The target is acylphosphatase from Pseudothermotoga lettingae.

Target sequence: MQALFIKISGRVHGVGFRYFTYKLANKMKIKGYVRNAEDGSVEIHAEAPEEILVEFLKAVSIGPPMATVISVKYERVAGQNFTSFDIVP

Starting nanobody, numbered sequentially along its chain: QWQLVESGGGLVQAGGSLRLSCTASGFIFRISIMGWYRQTAGNEREWVALIDGLGTPYYADSVKGRFTISRDNAKNTVYLQMNSLKPEDTAVYYCTALSLNSARGEMRRYWGQGTPVTVSS

Co-folded model of the target and the binder:
Amino acid sequence: MQALFIKISGRVHGVGFRYFTYKLANKMKIKGYVRNAEDGSVEIHAEAPEEILVEFLKAVSIGPPMATVISVKYERVAGQNFTSFDIVP
Amino acid sequence: QWQLVESGGGLVQAGGSLRLSCTASGFIFRISIMGWYRQTAGNEREWVALIDGLGTPYYADSVKGRFTISRDNAKNTVYLQMNSLKPEDTAVYYCTALSLNSARGEMRRYWGQGTPVTVSS
């Protein structure tokens, strides 16, 4: 079990990104959260086995059809034992 | 030092086909997410097709079943086969790469110069 923090920049607010991520994470049984950050980015905390996180990172780097992802930053972080995946403020 | 060089655009009648190619250099091509966006006048660029380093394709709903994306890692080239073209496919098509820059843990999107595609009725 591993944890990633992912920060996605570009045209990513108002394009259904959080809902896309929420649906994807629940399908993949990923725990954590997704939020819109004040700087216009989307921030994601994801907890899952490493092989699942690799596939998740690829999918969110593509994003939903109306998004244009310009930059993806990611780093390993400490797990926080989330029991669900939620859209948060 | 990076480049994305597109080719294959042009004028075609509705129902016709075109094949776009994009050769990349200055990227770690094998792990880059490659693909195509398109843009009409007055609109934002929109996703058309993307392909990851393992060859898994992703398509916008509007092109599923008509367009096929593929990659050749030995040639650092991504292809878009566009069949059953419609006038609404008329756009400037941009090759794109989401690839590592010099900073670890960060991927950035890079764009080609664009190649015009016109589909006439």

Every structure and binding verdict here comes from computation, not from experiment.

Does Ile33→Asn, at a binder CDR1 position with no steady target contact, damage the interface of the starting design, our template? Yes, predicted binding suffers greatly, and no reliable complex emerges. Contacts do not explain this, though isoleucine may support the nanobody's binding face.

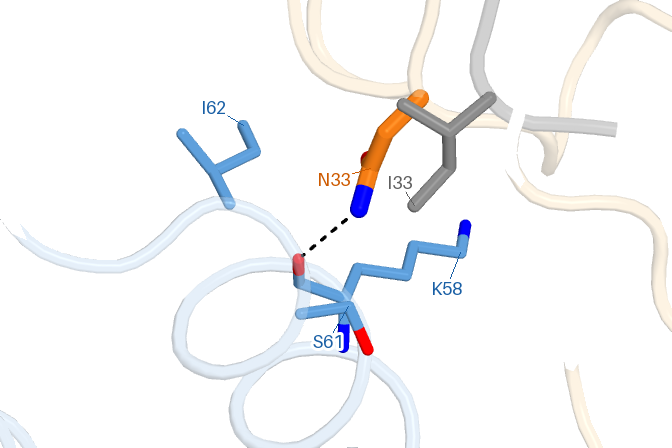
Ile33→Asn, with the old side chain in gray, the new in orange, and target Lys58, Ser61 and Ile62 in blue. Here and below, any dashes link polar atoms that lie close in one sampled model; the discussion ignores those that don't recur across predictions.

How does Gly105→Arg/Arg108→His stack up against the template, whose CDR3 Gly105 hydrogen-bonds backbone to backbone with target Tyr74 and whose Arg108 grazes target Ile70 and Ser71? It is predicted to be roughly level, and the template stays. His108 grazes the same residues, while Arg105 lacks the backbone bond and only brushes target Lys73 and Tyr74. Neither new side chain seems to add much.

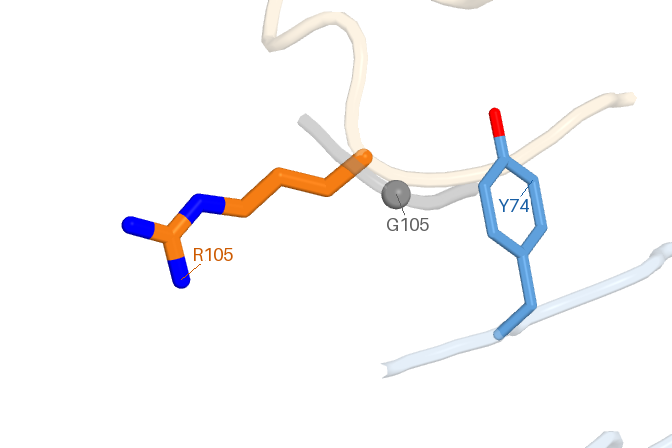
Gly105→Arg beside target Tyr74.

Is Tyr58→Gln, which replaces a CDR2 ring resting on Ile62 of the target's helix, good or bad for binding? Very bad, by prediction. The design finds no dependable binding position, perhaps because a flexible, polar amide covers isoleucine less well than a broad ring.

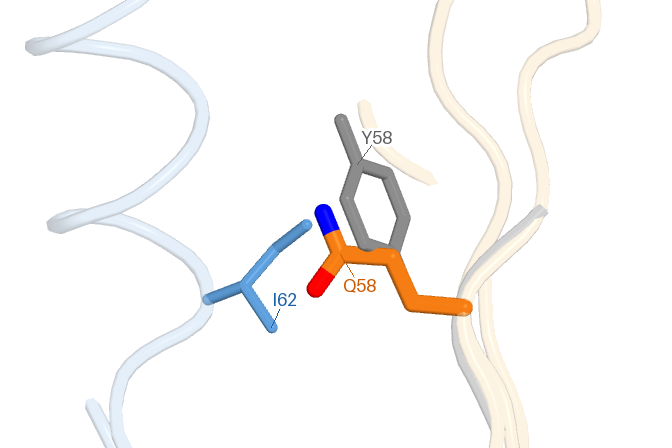
Tyr58→Gln laid onto the template's pose, with target Ile62.

Does Glu106→Ser/Met107→Val improve on the template, where CDR3 Glu106 hydrogen-bonds to target Ser71 and leans on target Lys73, and Met107 meets target Val72 through packing and a backbone bond? No, predicted binding declines sharply, leaving the complex uncertain. The shorter side chains may fail to reach their partners, but their effects cannot be separated.

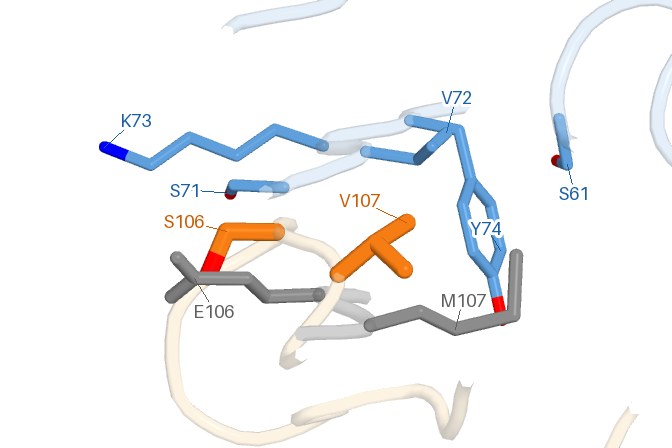
Glu106→Ser/Met107→Val laid onto the template's pose, with target Ser71, Val72 and Lys73.

Is Arg109→Gln a gain, a loss or neutral, given that this CDR3 arginine lies against target Val69 and Ile70 and hydrogen-bonds to both their backbones? A large predicted loss, with no trustworthy pose. Glutamine could keep the backbone pairing with Ile70, so arginine's reach and hydrogen-bonding tip are probably what is missed.

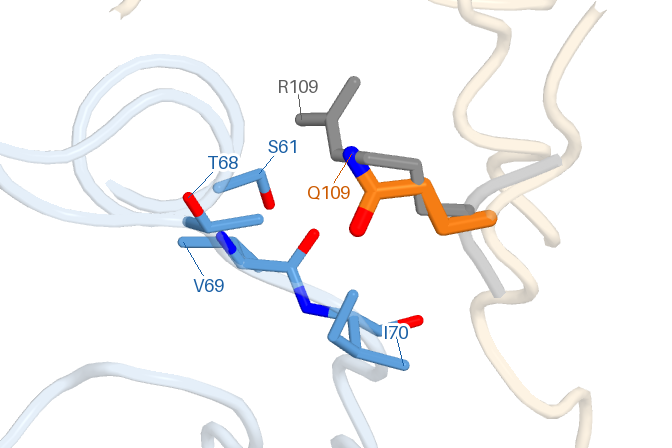
Arg109→Gln laid onto the template's pose, with target Val69 and Ile70.

What does Tyr58→Met/Glu106→Asp do to the interaction, when the binder's tyrosine covers target Ile62 and its glutamate engages target Ser71 and Lys73? It is predicted to loosen it severely, and no clear arrangement results. Methionine is hydrophobic but has no flat face, and aspartate keeps the charge with less reach; either could be responsible.

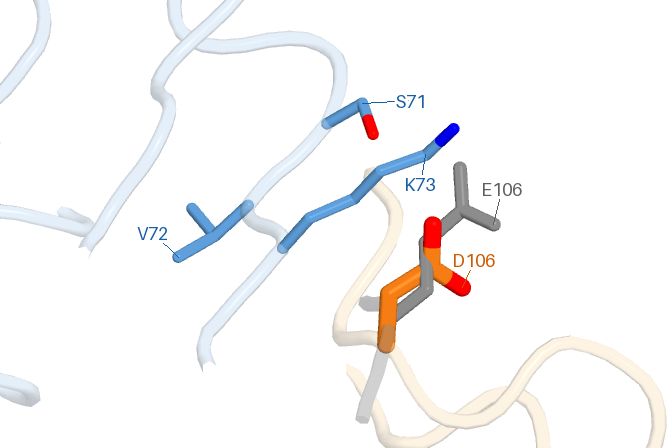
Glu106→Asp near target Ser71, Val72 and Lys73.

Does Arg109→Val, at the binder's contact with target strand residues Val69 and Ile70, harm the interface? Yes, binding likely suffers badly. The nanobody cannot be placed with confidence. Valine generally suits strands, but its short side chain offers no hydrogen bond, which may matter more here.

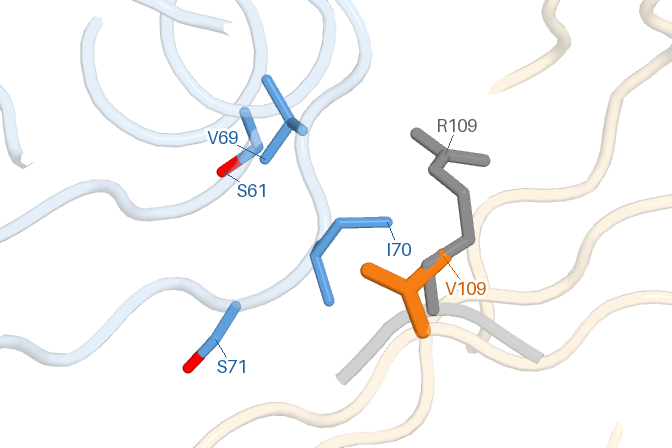
Arg109→Val laid onto the template's pose, with target Val69 and Ile70.

How does Asp52→Phe/Tyr58→Phe compare with the template, whose CDR2 aspartate skims target Lys58 and whose tyrosine sits on target Ile62? It falls far behind in predicted binding and has no settled pose. Trading a negative charge near lysine for a bulky ring may hurt, as may losing the tyrosine hydroxyl, but neither is tested alone.

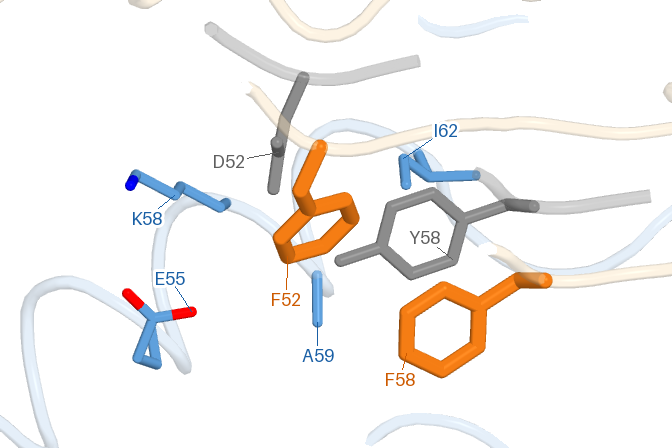
Asp52→Phe/Tyr58→Phe facing target Lys58 and Ile62.

Good or bad for binding: Ile33→Pro/Met107→Arg, replacing a binder isoleucine without steady contact and the methionine paired with target Val72? The prediction is very bad, with no convincing complex. Proline could distort the end of CDR1, and arginine could bring charge into a nonpolar contact.

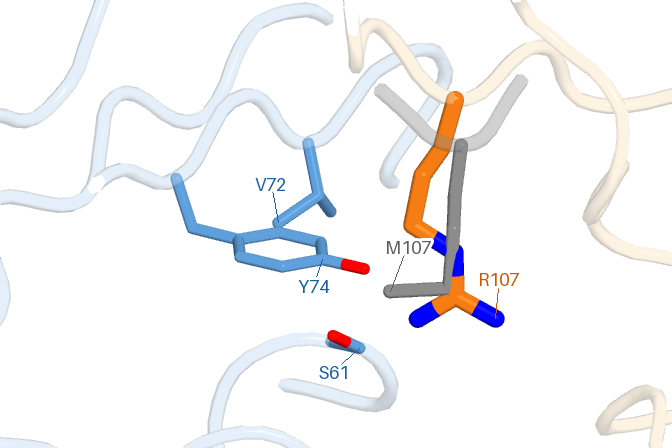
Met107→Arg laid onto the template's pose, with target Ser61, Val72 and Tyr74.

Compared with the template, whose Ile33 has no lasting target contact, does Ile33→Trp improve binding? No, predicted binding drops steeply, and the pose is unresolved. With both a small polar residue and a large aromatic one faring poorly, this position seems to need a hydrophobic side chain of moderate size.

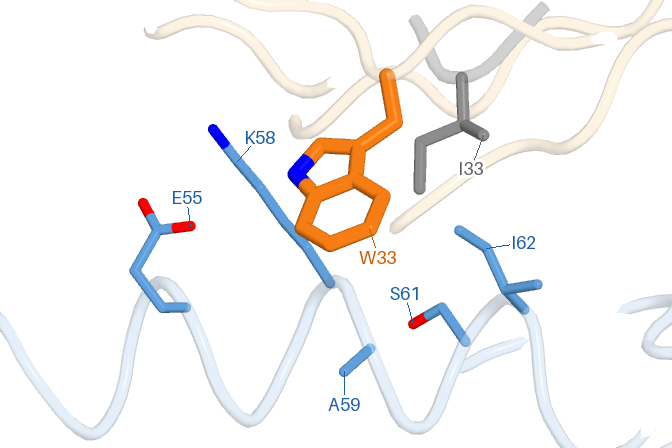
Ile33→Trp near target Lys58, Ser61 and Ile62.

Should Leu100→Pro, at a CDR3 residue that just brushes target Tyr74, be labelled gain, loss or neutral? A large predicted gain, and this design becomes the template. Pro100 has no steady target contact, but binder Met107 now rests against Tyr74. Proline restricts the backbone and may hold the loop in a shape that presents the methionine better.

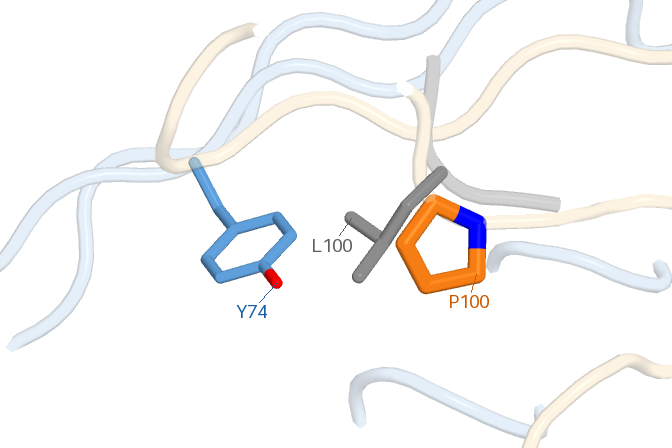
Leu100→Pro with target Tyr74.

What happens to the interaction with Leu50→Met/Arg109→Ile, which changes a CDR2 leucine touching target Ile62 and the arginine bonded to target Val69 and Ile70? It is expected to loosen greatly, and no reliable pose remains. The earlier replacements of binder Arg109 make that mutation the likelier cause, although the methionine may contribute.

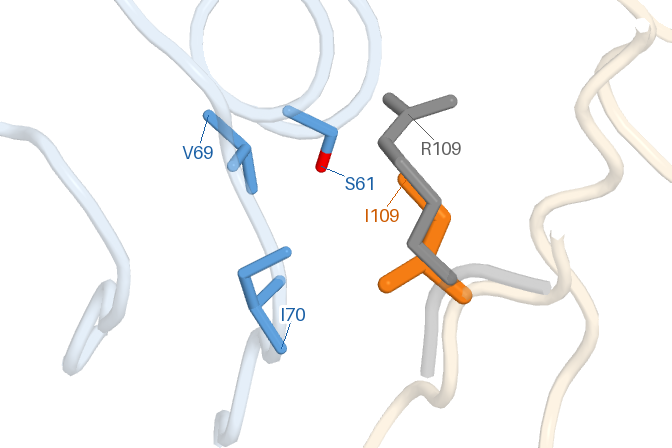
Arg109→Ile laid onto the template's pose, with target Ser61, Val69 and Ile70.

Does Ser99→Val/Ser102→Pro, replacing two CDR3 serines that make no steady target contact, damage the interface? No, it likely benefits binding, and both mutations join the template. Val99 still has no steady contact and Pro102 only grazes target Tyr74. Binder Met107, however, now reaches target Leu57, while binder Glu106 loses its hydrogen bond to target Ser71. A stiffer loop may seat the methionine more fully, though neither mutation can be credited alone.

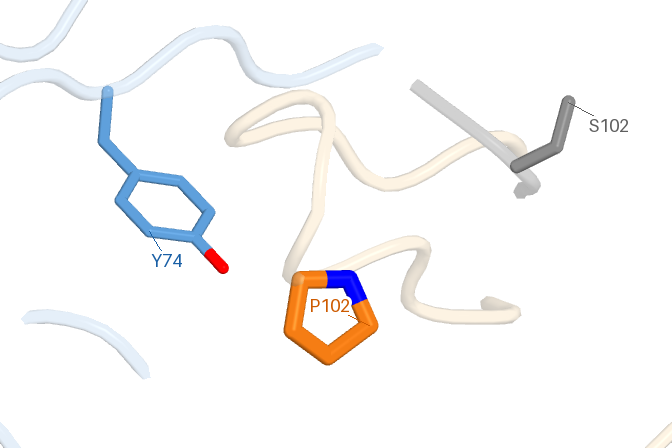
Ser102→Pro near target Tyr74, with the old binder laid onto the new pose.

Where does Met107→Leu/Arg109→Tyr stand against the template, whose methionine nestles among target Leu57, Val72 and Tyr74 and whose arginine bonds to target Val69 and Ile70? Far behind in predicted binding. Leu107 keeps the same partners, while Tyr109 keeps the Ile70 pairing but bonds to the backbone of target Ser61 instead of Val69. Binder Tyr37 comes off target Thr68, and binder Ile33 replaces Asp52 in packing against target Lys58. The ring may shift the interface, but leucine's share is unknown.

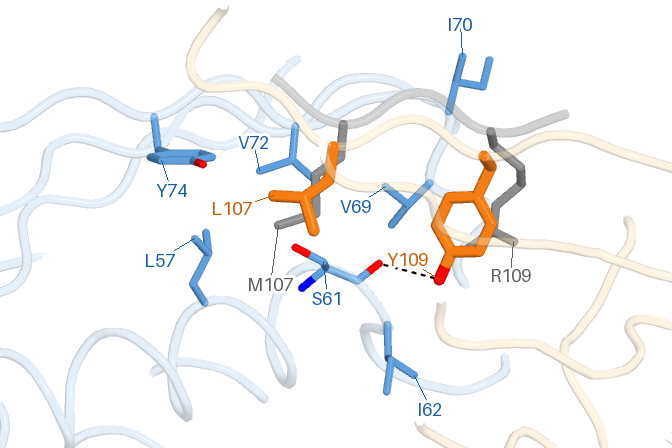
Met107→Leu/Arg109→Tyr among target Leu57, Ser61, Val69, Ile70, Val72 and Tyr74.

Is Gly105→Ile good or bad for binding, where the binder's glycine pairs with the backbone of target Tyr74? Very bad, as computed. The hydrogen bond survives, so contacts give no explanation. A side chain that branches next to the backbone may strain a loop shape that glycine adopts easily.

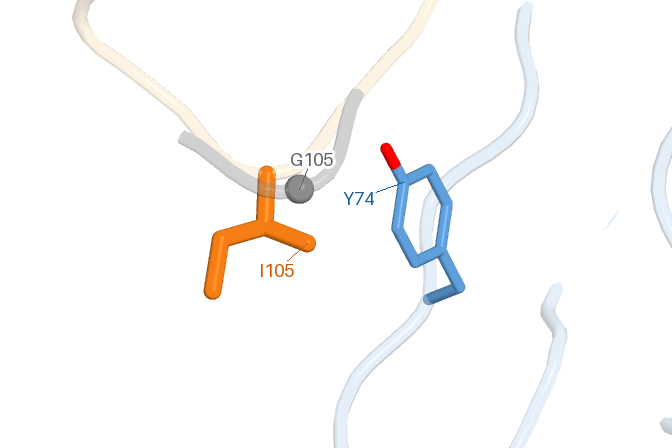
Gly105→Ile beside target Tyr74.

Does Gly105→Arg, at that same backbone link to target Tyr74, bind better than the template? No, predicted binding declines, though less than with isoleucine. Arg105 keeps the bond and also lies against Tyr74, while binder Asp52 loses its packing with target Lys58. Arginine was tolerated earlier alongside Arg108→His, before the loop gained its prolines, so its cost may depend on the surrounding sequence.

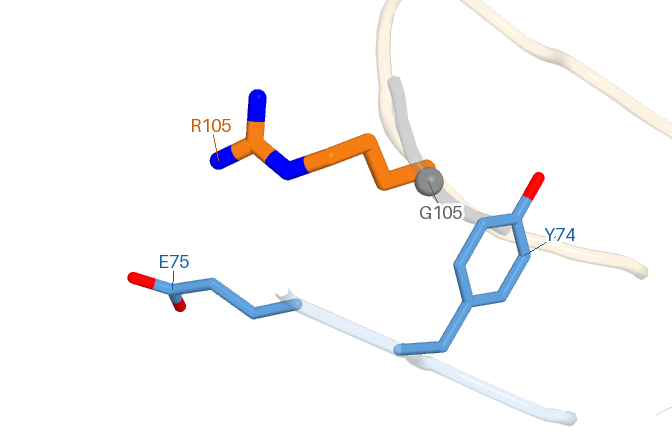
Gly105→Arg with target Tyr74 and Glu75.

Gain, loss or neutral: Ile28→Asn, at a CDR1 position away from the target? A predicted gain, and it is carried into the template. Asn28 makes no steady contact either, so the interface does not account for it. A polar residue may simply suit this part of the loop better.

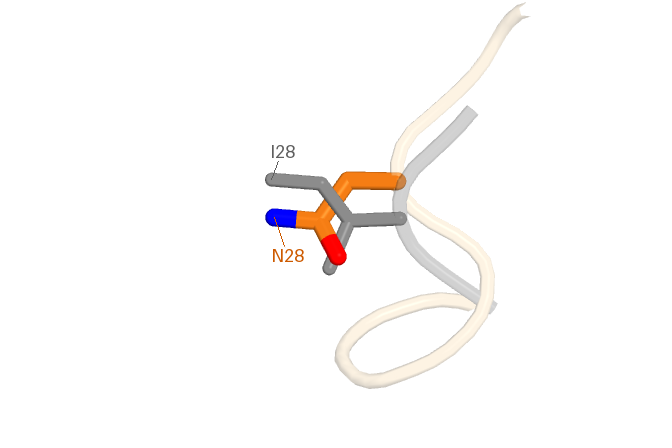
Ile28→Asn, with no target residue close enough to draw.

What does Leu54→Asp/Pro100→Leu do to the interaction, given that the CDR2 leucine lightly touches target Lys58 and the CDR3 proline has no steady contact? It is predicted to loosen it. Asp54 forms a salt bridge with Lys58 but sits near the like charge of target Glu55. Binder Leu100, Glu106 and Met107 gain packing against target Tyr74, Lys73 and Ser61, respectively, while binder Trp47 loses its bond to the backbone of target Gly63. Repulsion or the missing proline may outweigh the additions.

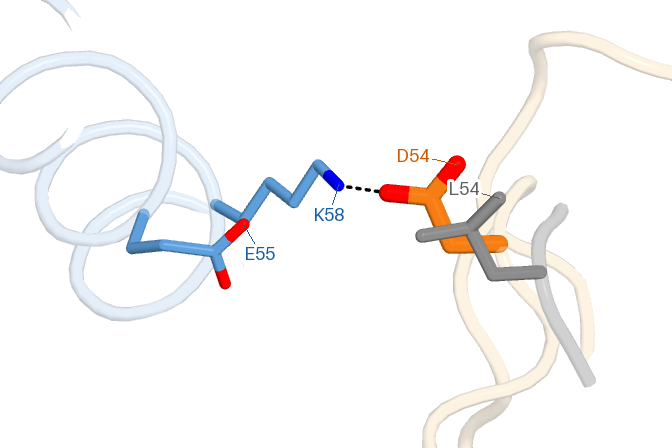
Leu54→Asp near target Glu55 and Lys58.

Does Leu54→Asp/Met107→Ala damage the interface, where the binder's leucine grazes target Lys58 and its methionine contacts target Leu57, Val72 and Tyr74? Yes, predicted binding suffers heavily. Asp54 again bridges to Lys58 close to target Glu55. Ala107 retains only the backbone bond to Val72, and binder Ile33 and Asp52 lose their packing against target Ile62 and Lys58. The vacated methionine site is a plausible cause, though the aspartate may share the blame.

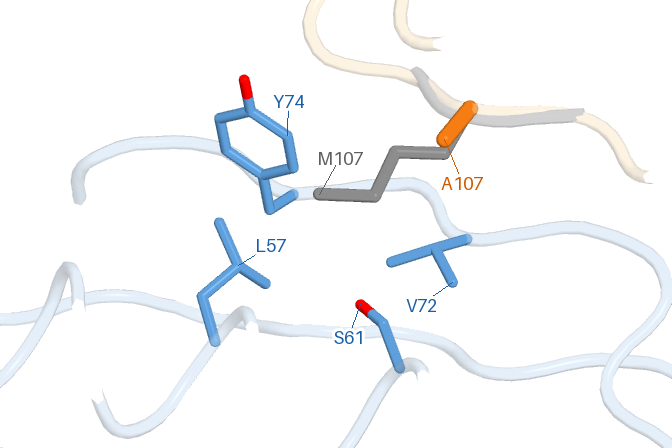
Met107→Ala with target Leu57, Val72 and Tyr74.

Which design ranks best overall? It is Ile28→Asn/Ser99→Val/Leu100→Pro/Ser102→Pro, which has a confidently modelled interface and is predicted to bind far better than the start.

Its sequence: QWQLVESGGGLVQAGGSLRLSCTASGFNFRISIMGWYRQTAGNEREWVALIDGLGTPYYADSVKGRFTISRDNAKNTVYLQMNSLKPEDTAVYYCTALVPNPARGEMRRYWGQGTPVTVSS

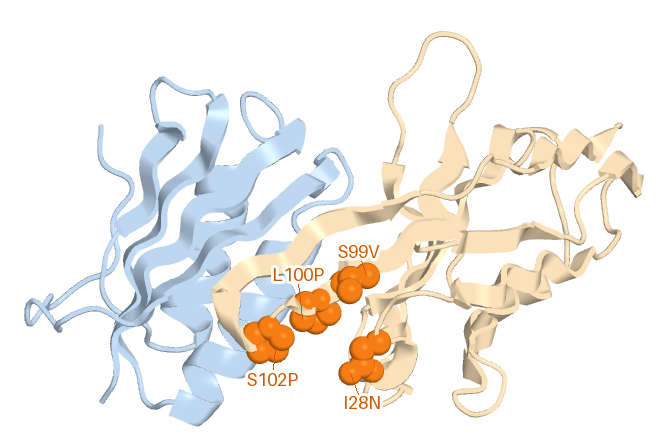
The whole final complex, with the target pale blue, the binder pale orange and side chains that differ from the start as orange spheres.

What does this target want from a binder? The predictions favor a CDR3 that runs along the target's strand, with binder Gly105, Met107 and Arg109 pairing backbone to backbone with target Tyr74, Val72 and Ile70. They prefer glycine at 105, a long nonpolar methionine at 107 to reach target Leu57, Val72 and Tyr74, and arginine at 109 to bond to the backbone of target Val69.

On the helix, they favor surrounding target Ile62 with hydrophobic and aromatic side chains, here binder Ile33, Trp47, Leu50 and Tyr58. Acidic binder residues Asp52 and Glu44 form salt bridges with target Lys58 and Arg11, while framework Tyr37 and Trp111 cover target Thr68.

The predicted gains come from positions with little or no target contact, including CDR3 changes that introduce proline and may steady the loop. The predictions argue against replacing binder Ile33, Tyr58 or Arg109 and against a branched residue at 105. Every design that changes Met107 also fares poorly, though always with a second mutation. An added contact or salt bridge is not enough to predict tighter binding, particularly when it brings like charges together or comes at the expense of existing contacts.